Antibody Fv replacements against an archaeal HTH arsR-type domain-containing protein

The target is an HTH arsR-type domain-containing protein from Archaea: MEELNLLERHLKILKLLEREGSMGIMRISQITEIPPHRVRYSLRVLETEGMITATPEGAKIIGNLNEFYKNLKEKIEETSVRLEEIKKLLDSSK

The starting Fv, with its heavy (HC) and light (LC) chains each numbered sequentially, is: VH: EVQLVQSGAEVKKPGASVKVSCKASGYTSIEFFIYWVRQAPGQGLEWIGEIPFLYGNTNFNEKFKSRATLTVDTSTSTAYLELSSLRSEDTAVYYCARDDEEYYWGQGTLVTVSS VL: DIQMTQSPSSLSASVGDRVTITCKASQNIWDDLAWFQQKPGKAPKGLIYSTSSLESGVPSRFSGSGSGTDFTLTISSLQPEDFATYYCQQEMGGKNTFGQGTKVEIK

Structure prediction before any mutation:
């Protein structure tokens, strides 16, 4: 649950930066309505993943978005399969 | 309340490694980084690196990247700094800190490197 | 990396004085600056985050201002417990850097 919430937040921030360009924490917070410290946390995680960097203009995308989104879709598919397996165990009547 | 409790002082010889622990408690959100800072005697604060408490990559000051390792054991809520190939200039108090909105600091761990 | 330069390196002041400490970043860091207080033999203590937001339990005589590259910590009326070393830290990005510190001493 927390991992999905974080993933959604990271994506919201990445999509915003992709659309609007470089931006600082407070402006991202205002647009997304995410608290500033949560925005800062997400930007720090994205930076460690090589997706963004700090610049004079704010946080800037530097990573390969297509590759990142592709890998993320694969991870989402794997999780979906795992969730279906868990649901089958829940329904098991043996 | 948030607390960070660090392991005790260490005395090491040059070339050895040290592993400092930092146990976090009292937090309600797990969305934070643990970062490590050191302070040599009479000197200012020097940032070493950071690790997200959950999953994610570490980020390092380049000065330490080849010698430092940061880990987190979420089952014990404990972060670790391991610094290898110690030298006398690594003598310092080592602090863990976390930020969520406000900053919380551990009490510090004195590491003394002497022959 | 973002370099943080504090001034002055030290100052002497009396109880009741207004004290101003400045911190300059080598590039625009927007409002991503924190201030810390450290007393001898103690861990640093957070004072201000995001340039001007006071941490819980910090007296209102402490205030922060600035943006971009130039930032200021102000103590409106210095108290005996405020004699300490103060550090700024940039909060932008994962490579945090500190100013060299400003020692506030009793005159």
């Amino acid at each position: 649950m927390e991992e999905l919430n974080l993933l959604e937040r990271h994506l919201k921030i990445l999509k915003l930066l992709e659309r609007e360009g470089s931006m600082g924490i407070m402006r991202i917070s205002q647009i997304t309505e995410i608290p500033p410290h949560r925005v800062r946390y997400s930007l720090r995680v994205l930076e460690t993943e090589g997706m963004i960097t700090a610049t004079p203009e704010g946080a800037k995308i530097i990573g390969n978005l297509n590759e990142f989104y592709k890998n993320l879709k694969e991870k989402i598919e794997e999780t979906s399969v795992r969730l279906e397996e868990i649901k089958k165990l829940l329904d098991s009547s043996k | 309340e948030v607390q960070l409790v660090q392991s005790g002082a260490e005395v090491k010889k040059p070339g050895a490694s040290v592993k400092v622990s930092c146990k976090a408690s009292g937090y309600t959100s797990i969305e934070f980084f643990i970062y490590w800072v050191r302070q040599a005697p009479g000197q200012g604060l020097e940032w070493i690196g950071e690790i997200p408490f959950l999953y994610g990559n570490t980020n390092f000051n380049e000065k330490f990247k080849s010698r430092a390792t940061l880990t987190v054991d979420t089952s014990t809520s404990t972060a670790y700094l391991e610094l290898s190939s110690l030298r006398s200039e690594d003598t310092a108090v080592y602090y863990c800190a976390r930020d969520d909105e406000e900053y919380y600091w551990g009490q510090g761990t004195l590491v003394t490197v002497s022959s | 990396d973002i370099q943080m330069t504090q001034s002055p390196s030290s100052l002497s002041a009396s109880v009741g004085d207004r004290v101003t400490i400045t911190c300059k970043a080598s590039q625009n860091i927007w409002d991503d600056l924190a201030w810390f207080q450290q007393k001898p033999g103690k861990a640093p203590k957070g004072l201000i985050y995001s340039t001007s937001s006071l941490e819980s339990g910090v007296p209102s005589r402490f205030s922060g201002s600035g943006s971009g590259t130039d930032f200021t910590l102000t103590i409106s009326s210095l108290q005996p417990e405020d004699f300490a070393t103060y550090y700024c830290q940039q909060e932008m990005g994962g490579k945090n850097t500190f100013g060299q510190g400003t020692k506030v001493e009793i005159k």

All structures and binding changes here are computed predictions, and none has been checked by experiment.

Does HC E31D/E101G affect how the starting Fv binds the target?

Prediction: It seems to, and binding weakens. HC E31 originally forms salt bridges with target R9 and R38 and rests against L6 and Y41, while HC E101 meets target H37. Both replacements shorten a side chain, but the mutant cannot be placed reliably, so the cause is uncertain. The starting Fv remains the template, the design on which mutants are built.

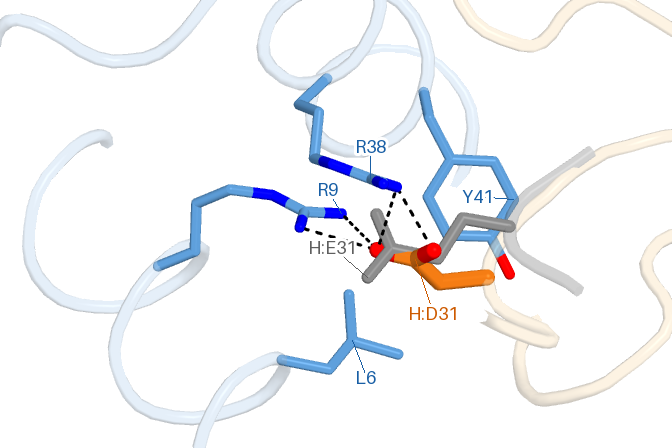
HC E31D, with the old side chain gray, the new one orange, and target L6, R9, R38 and Y41 blue. In every panel, a dashed line is a polar contact in that particular model; the text goes by what most predictions agree on, which may be fewer bonds.

Does HC F32K/E101L with LC D31V help or harm binding?

Prediction: It harms binding. In the template, HC E101 lies against target H37, while HC F32 and LC D31 only graze target Y41 and M26, respectively. All three replacements make the Fv more positive, which may suit this arginine-rich site poorly, though no dependable model shows it.

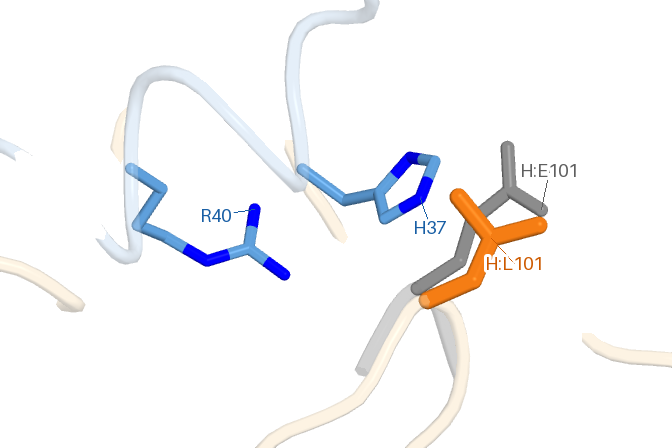
HC E101L with target H37 and R40.

Does the HC Y35F/N57F/Y103K mutant gain or lose affinity?

Prediction: Neither, and the template stays. HC F57 trades a hydrogen bond to the backbone of target T48 for packing against E49. HC F35 loses a faint contact with target R44, and HC K103 brings positive charge near target R40. Gains and losses may cancel.

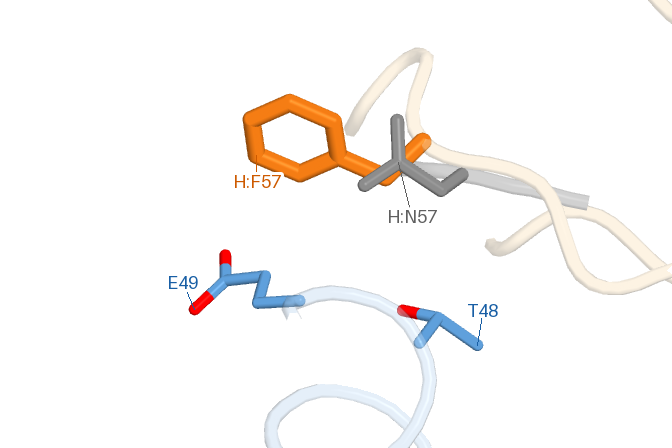
HC N57F with target T48 and E49.

Is HC I30F/E31L/E101G an upgrade?

Prediction: No, a downgrade. In the template, HC I30 contacts target E2 and HC E101 contacts target H37. Leucine cannot supply the salt bridges from HC E31 to target R9 and R38. That is a plausible cost, although the mutant's own contacts are unresolved.

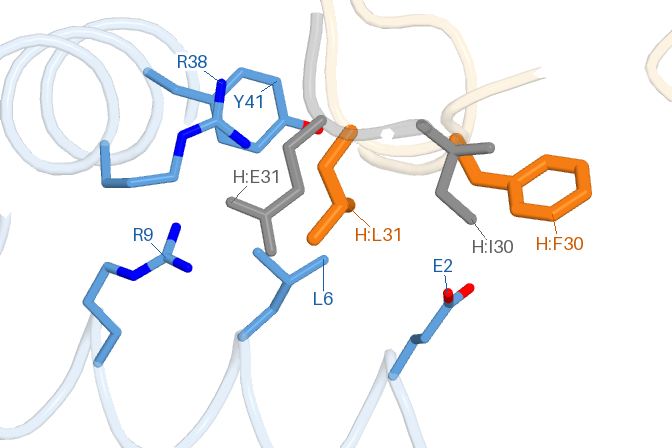
HC I30F/E31L overlaid on the template's pose, with target E2, L6, R9, R38 and Y41.

Does HC D99L with LC G93D make the Fv stick better?

Prediction: No, binding is expected to worsen. Leucine removes the charge that pairs HC D99 with target R40 and R44, and aspartate puts an acid where LC G93 skirts target R44, E47 and A54. Without a trustworthy complex, neither replacement can be singled out.

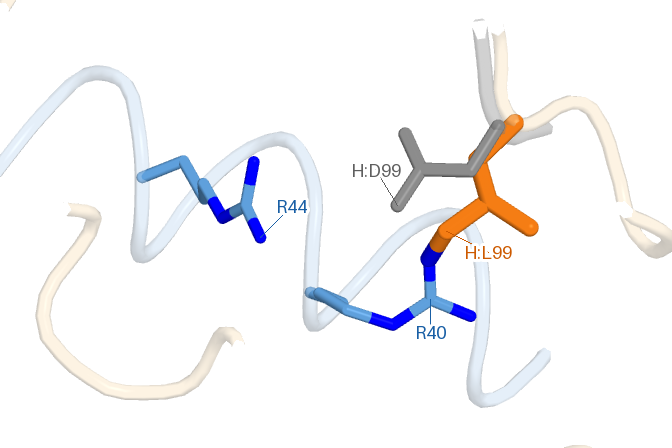
HC D99L with target R40 and R44.

Does LC D31S strengthen, weaken or preserve binding?

Prediction: It preserves binding, by this estimate. LC D31 only brushes target M26, and serine makes no lasting contact, suggesting that this aspartate contributes little. The replacement is not carried forward.

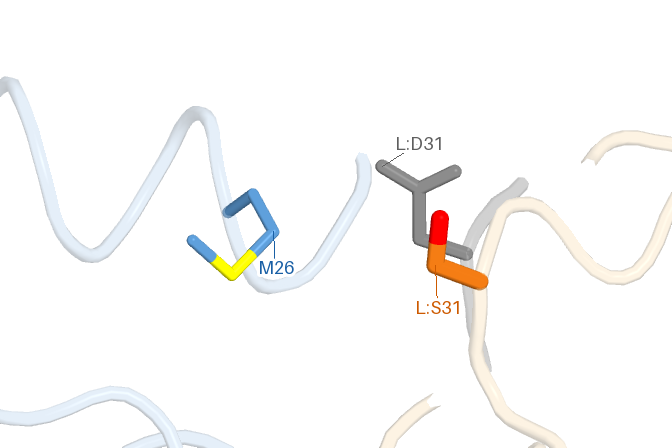
LC D31S with target M26.

Does HC I30H/E31W affect binding?

Prediction: Apparently so, as binding weakens. Histidine replaces the isoleucine beside target E2, and a bulky, neutral ring replaces the acid paired with target R9 and R38. Losing those charge pairs may matter, but no convincing bound arrangement emerges.

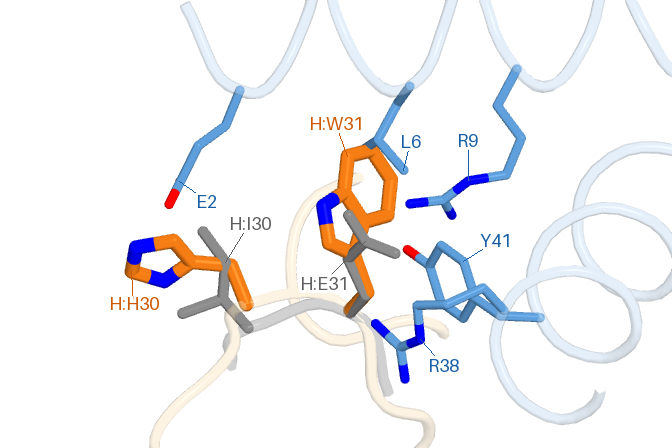
HC I30H/E31W overlaid on the template's pose, with target E2, L6, R9, R38 and Y41.

Does HC Y35T/D99G with LC D32F help or harm?

Prediction: Neither, really, so the template stands. HC G99 gives up salt bridges to target R40 and R44, HC T35 makes no stable contact, and LC contacts with target P56 and E47 are lost elsewhere. LC F32, however, packs against target I25 and R40, where aspartate only grazes I25, and this may compensate.

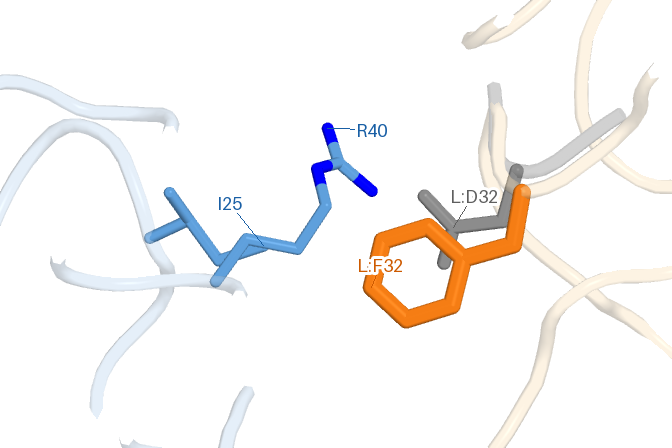
LC D32F with target I25 and R40, the template overlaid on the mutant's pose.

Does HC S29P/E31R with LC D32E gain or lose affinity?

Prediction: It loses affinity. Proline removes the hydroxyl of HC S29, a hydrogen-bond partner of target R38, and HC R31 reverses the charge facing target R9 and R38. LC E32 lengthens an acid near target I25. Repulsion is a reasonable guess, though the mutant's placement is uncertain.

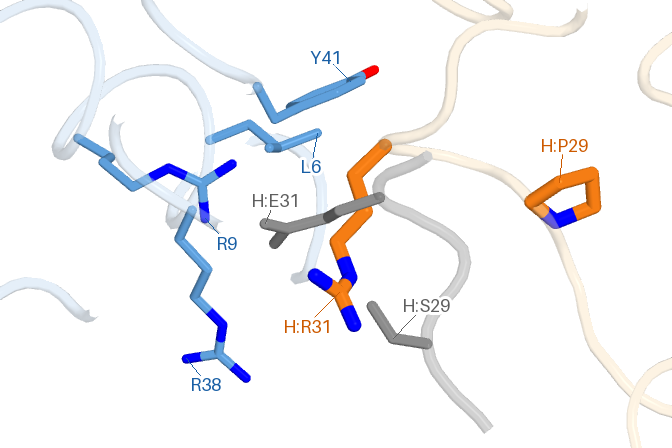
HC S29P/E31R with target L6, R9, R38 and Y41.

Is HC F32L/F33N/Y35S an upgrade?

Prediction: No, it is a step down. HC F33 lies against target Y41, R44, V45 and T48, while HC F32 and Y35 make only glancing contacts. Removing three rings probably strips packing from this target helix, but there is no reliable structure to confirm it.

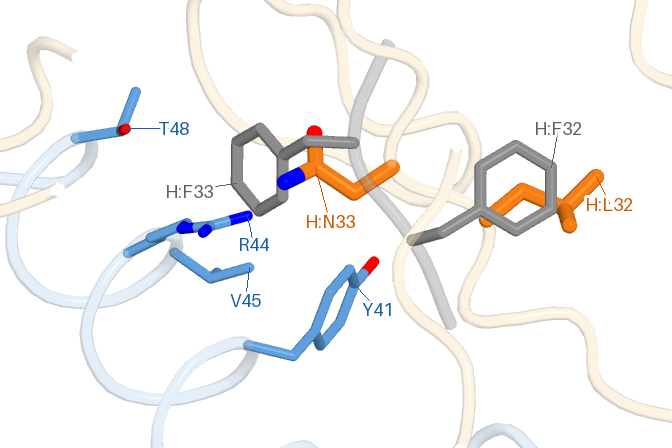
HC F32L/F33N with target Y41, R44, V45 and T48.

Does LC M92W/N96R make the Fv stick better?

Prediction: Yes, modelled binding improves greatly. Where LC M92 packs only against target A54, tryptophan spreads across I25, A54, T55, G58 and A59 and hydrogen-bonds to the T55 backbone. LC R96, replacing an asparagine that grazes target R44, brings like charge near R40 and R44, and HC D99 loses its bridge to target R44. The broad indole ring looks the likelier benefit, although neither replacement is tested alone. This mutant becomes the template.

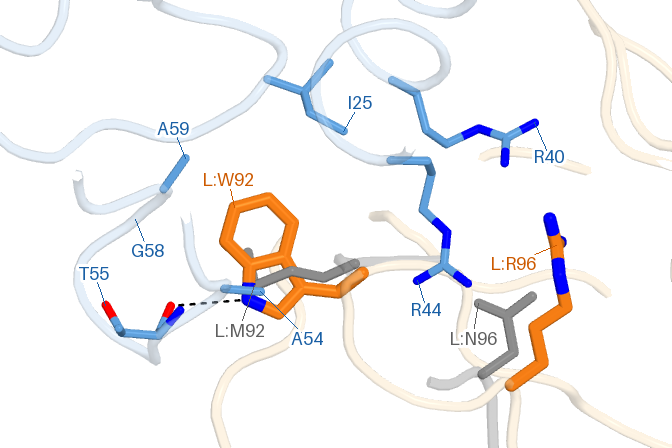
LC M92W/N96R with target I25, R40, R44, A54, T55, G58 and A59.

Does LC E91D strengthen, weaken or preserve binding?

Prediction: It strengthens binding, by this estimate. In the current template, LC E91 hardly engages target R40. Aspartate packs against it, forms a salt bridge and adds a backbone hydrogen bond with target R44, while HC Y103 gains a hydrogen bond to target R40. The charge is unchanged, so the shorter acid probably fits better. LC D91 joins the template.

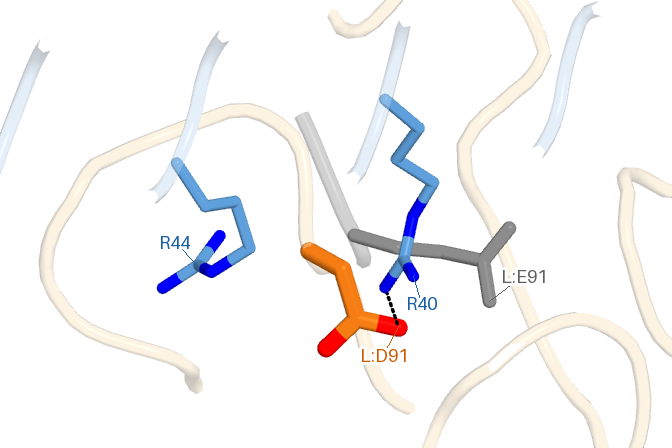
LC E91D with target R40 and R44.

Does LC W30F/G93Y/G94I affect binding?

Prediction: It seems to, and binding improves. LC F30 keeps tryptophan's contacts with target G24, E57 and G58 and adds P56. LC Y93 exchanges a backbone hydrogen bond with target R44 for packing against A54 and T55. LC I94 packs against target R44 and E47, retaining the backbone bond to R44 only. Hydrogen bonding to target T48 passes from HC N57 to HC N59. Side chains in place of glycines may fill unused space, and all three replacements enter the template.

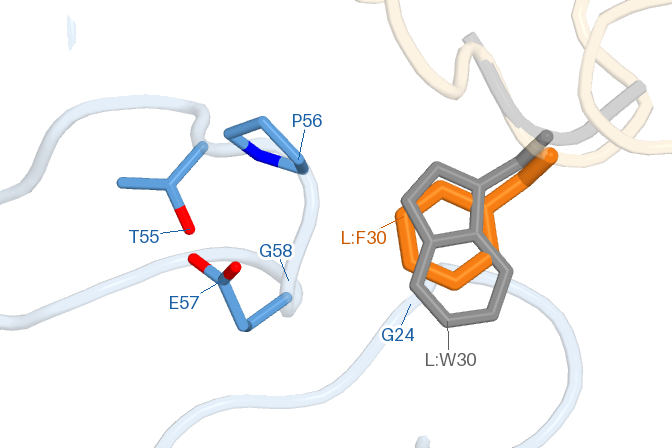
LC W30F with target G24, T55, P56, E57 and G58.

Does HC D99E with LC W92Y/I94A help or harm?

Prediction: It harms binding severely. HC E99 keeps the salt bridge to target R40. LC Y92 gains a backbone hydrogen bond but loses tryptophan's packing against target I25, L43 and A59, and LC A94 loses target E47 and the bond to R44. The smaller LC side chains probably cover the surface less well.

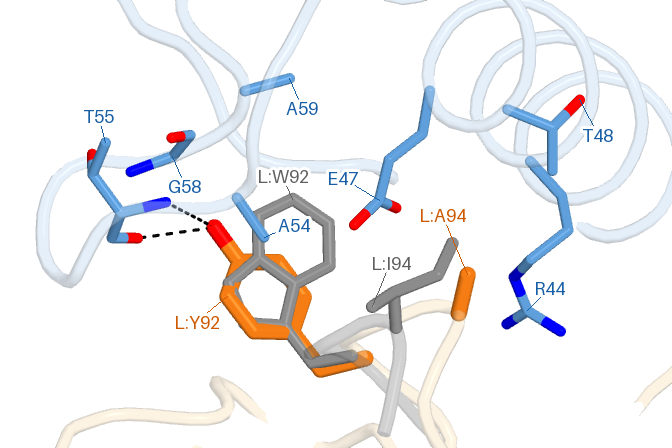
LC W92Y/I94A with target R44, E47, T48, A54, T55, G58 and A59.

Does HC D100L with LC D32K gain or lose affinity?

Prediction: It loses a great deal. In the template, HC D100 pairs with target R38 and LC D32 with target R40. Both salt bridges disappear. Leucine rests against target H37, while lysine meets target I25 and places positive charge beside R40. The new packing apparently cannot repay the electrostatic cost.

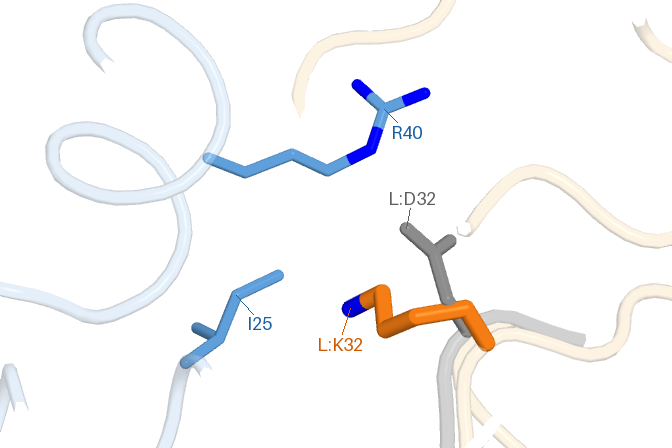
LC D32K with target I25 and R40.

Is HC E31D with LC W92Y/Y93G an upgrade?

Prediction: No, a downgrade. HC D31 retains the bridges to target R9 and R38, which points toward the LC replacements. LC Y92 adds hydrogen bonds but again loses target I25 and L43, and LC G93 swaps packing against target A54 and T55 for a backbone bond to R44.

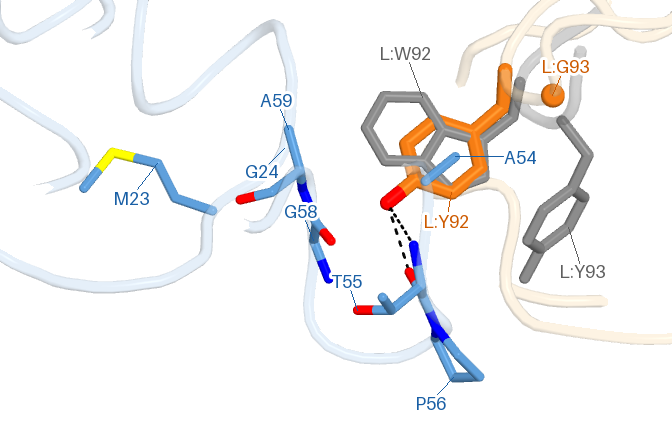
LC W92Y/Y93G with target M23, G24, A54, T55, P56, G58 and A59.

Does HC F33W with LC W92Y make the Fv stick better?

Prediction: No, computed binding is far worse. HC W33 meets the same target residues as phenylalanine, Y41, R44 and V45. LC Y92 loses packing against target I25, L43 and A59, and HC hydrogen bonds to target R38 and R40 vanish. Tyrosine is again a suspect, though the bulkier HC ring may contribute.

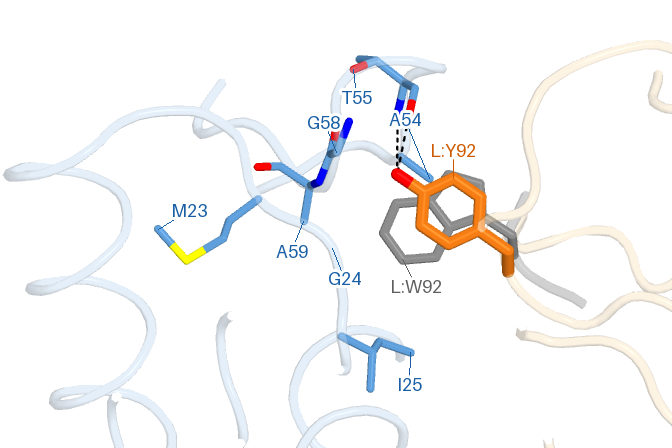
LC W92Y with target M23, G24, I25, A54, T55, G58 and A59.

Does HC F32L with LC Y93Q strengthen, weaken or preserve binding?

Prediction: It weakens binding, by this estimate. HC L32 grazes target Y41 just as phenylalanine does. LC Q93 only skims target R44 and A54, where tyrosine lies against A54 and T55, and LC W92 loses target L43. The flat ring at LC 93 seems to support packing that flexible glutamine does not.

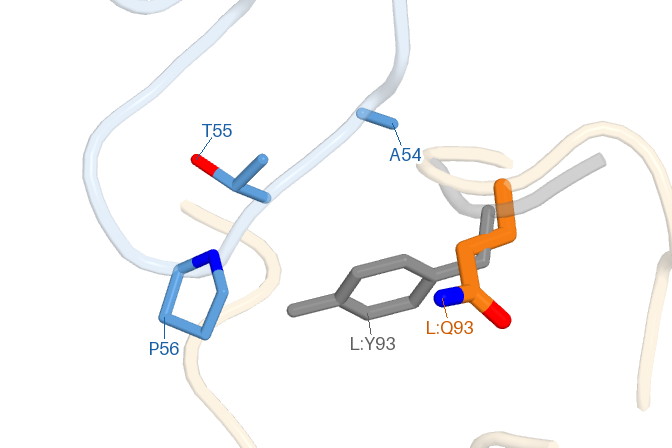
LC Y93Q with target A54, T55 and P56.

The best design, predicted to bind far better than the start, keeps the original HC and carries LC W30F/E91D/M92W/G93Y/G94I/N96R: VH: EVQLVQSGAEVKKPGASVKVSCKASGYTSIEFFIYWVRQAPGQGLEWIGEIPFLYGNTNFNEKFKSRATLTVDTSTSTAYLELSSLRSEDTAVYYCARDDEEYYWGQGTLVTVSS VL: DIQMTQSPSSLSASVGDRVTITCKASQNIFDDLAWFQQKPGKAPKGLIYSTSSLESGVPSRFSGSGSGTDFTLTISSLQPEDFATYYCQQDWYIKRTFGQGTKVEIK

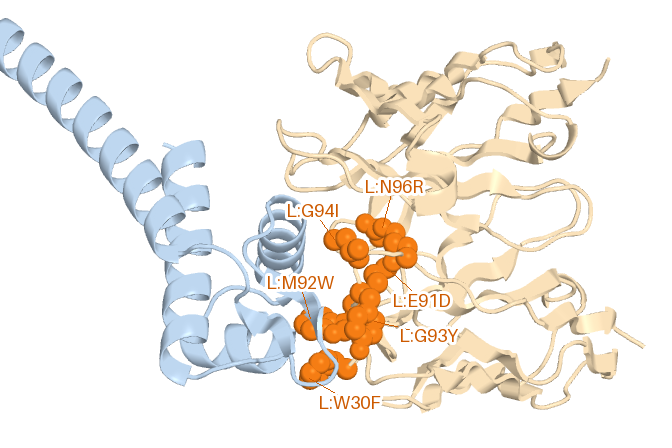
The final complex, with the target pale blue, the Fv pale orange and side chains that differ from the start as orange spheres.

The predictions favor acids facing the target's arginines: HC E31 for R9 and R38, HC D100 for R38, HC E50 for R44, and HC D99 with LC D32 and D91 for R40. At LC 91, aspartate is preferred to glutamate, the only gain traced to a single replacement.

They also favor broad packing, with tryptophan at LC 92 reaching target I25, L43, A54, G58 and A59, and tyrosine at LC 93 over target A54 and T55. Isoleucine at LC 94 covers target R44 and E47, phenylalanine at LC 30 meets the target loop around P56, and HC F33 rests on the target helix at Y41 and V45.

The predictions disfavor removing or reversing the charges facing target R38, placing lysine at LC 32, stripping the rings around HC 33, and shrinking LC 92 to 94, even in exchange for extra hydrogen bonds. These lessons come from combined replacements and have limits, since the loss of HC D99 is tolerated in one mutant and LC R96 sits near target arginines in the best design.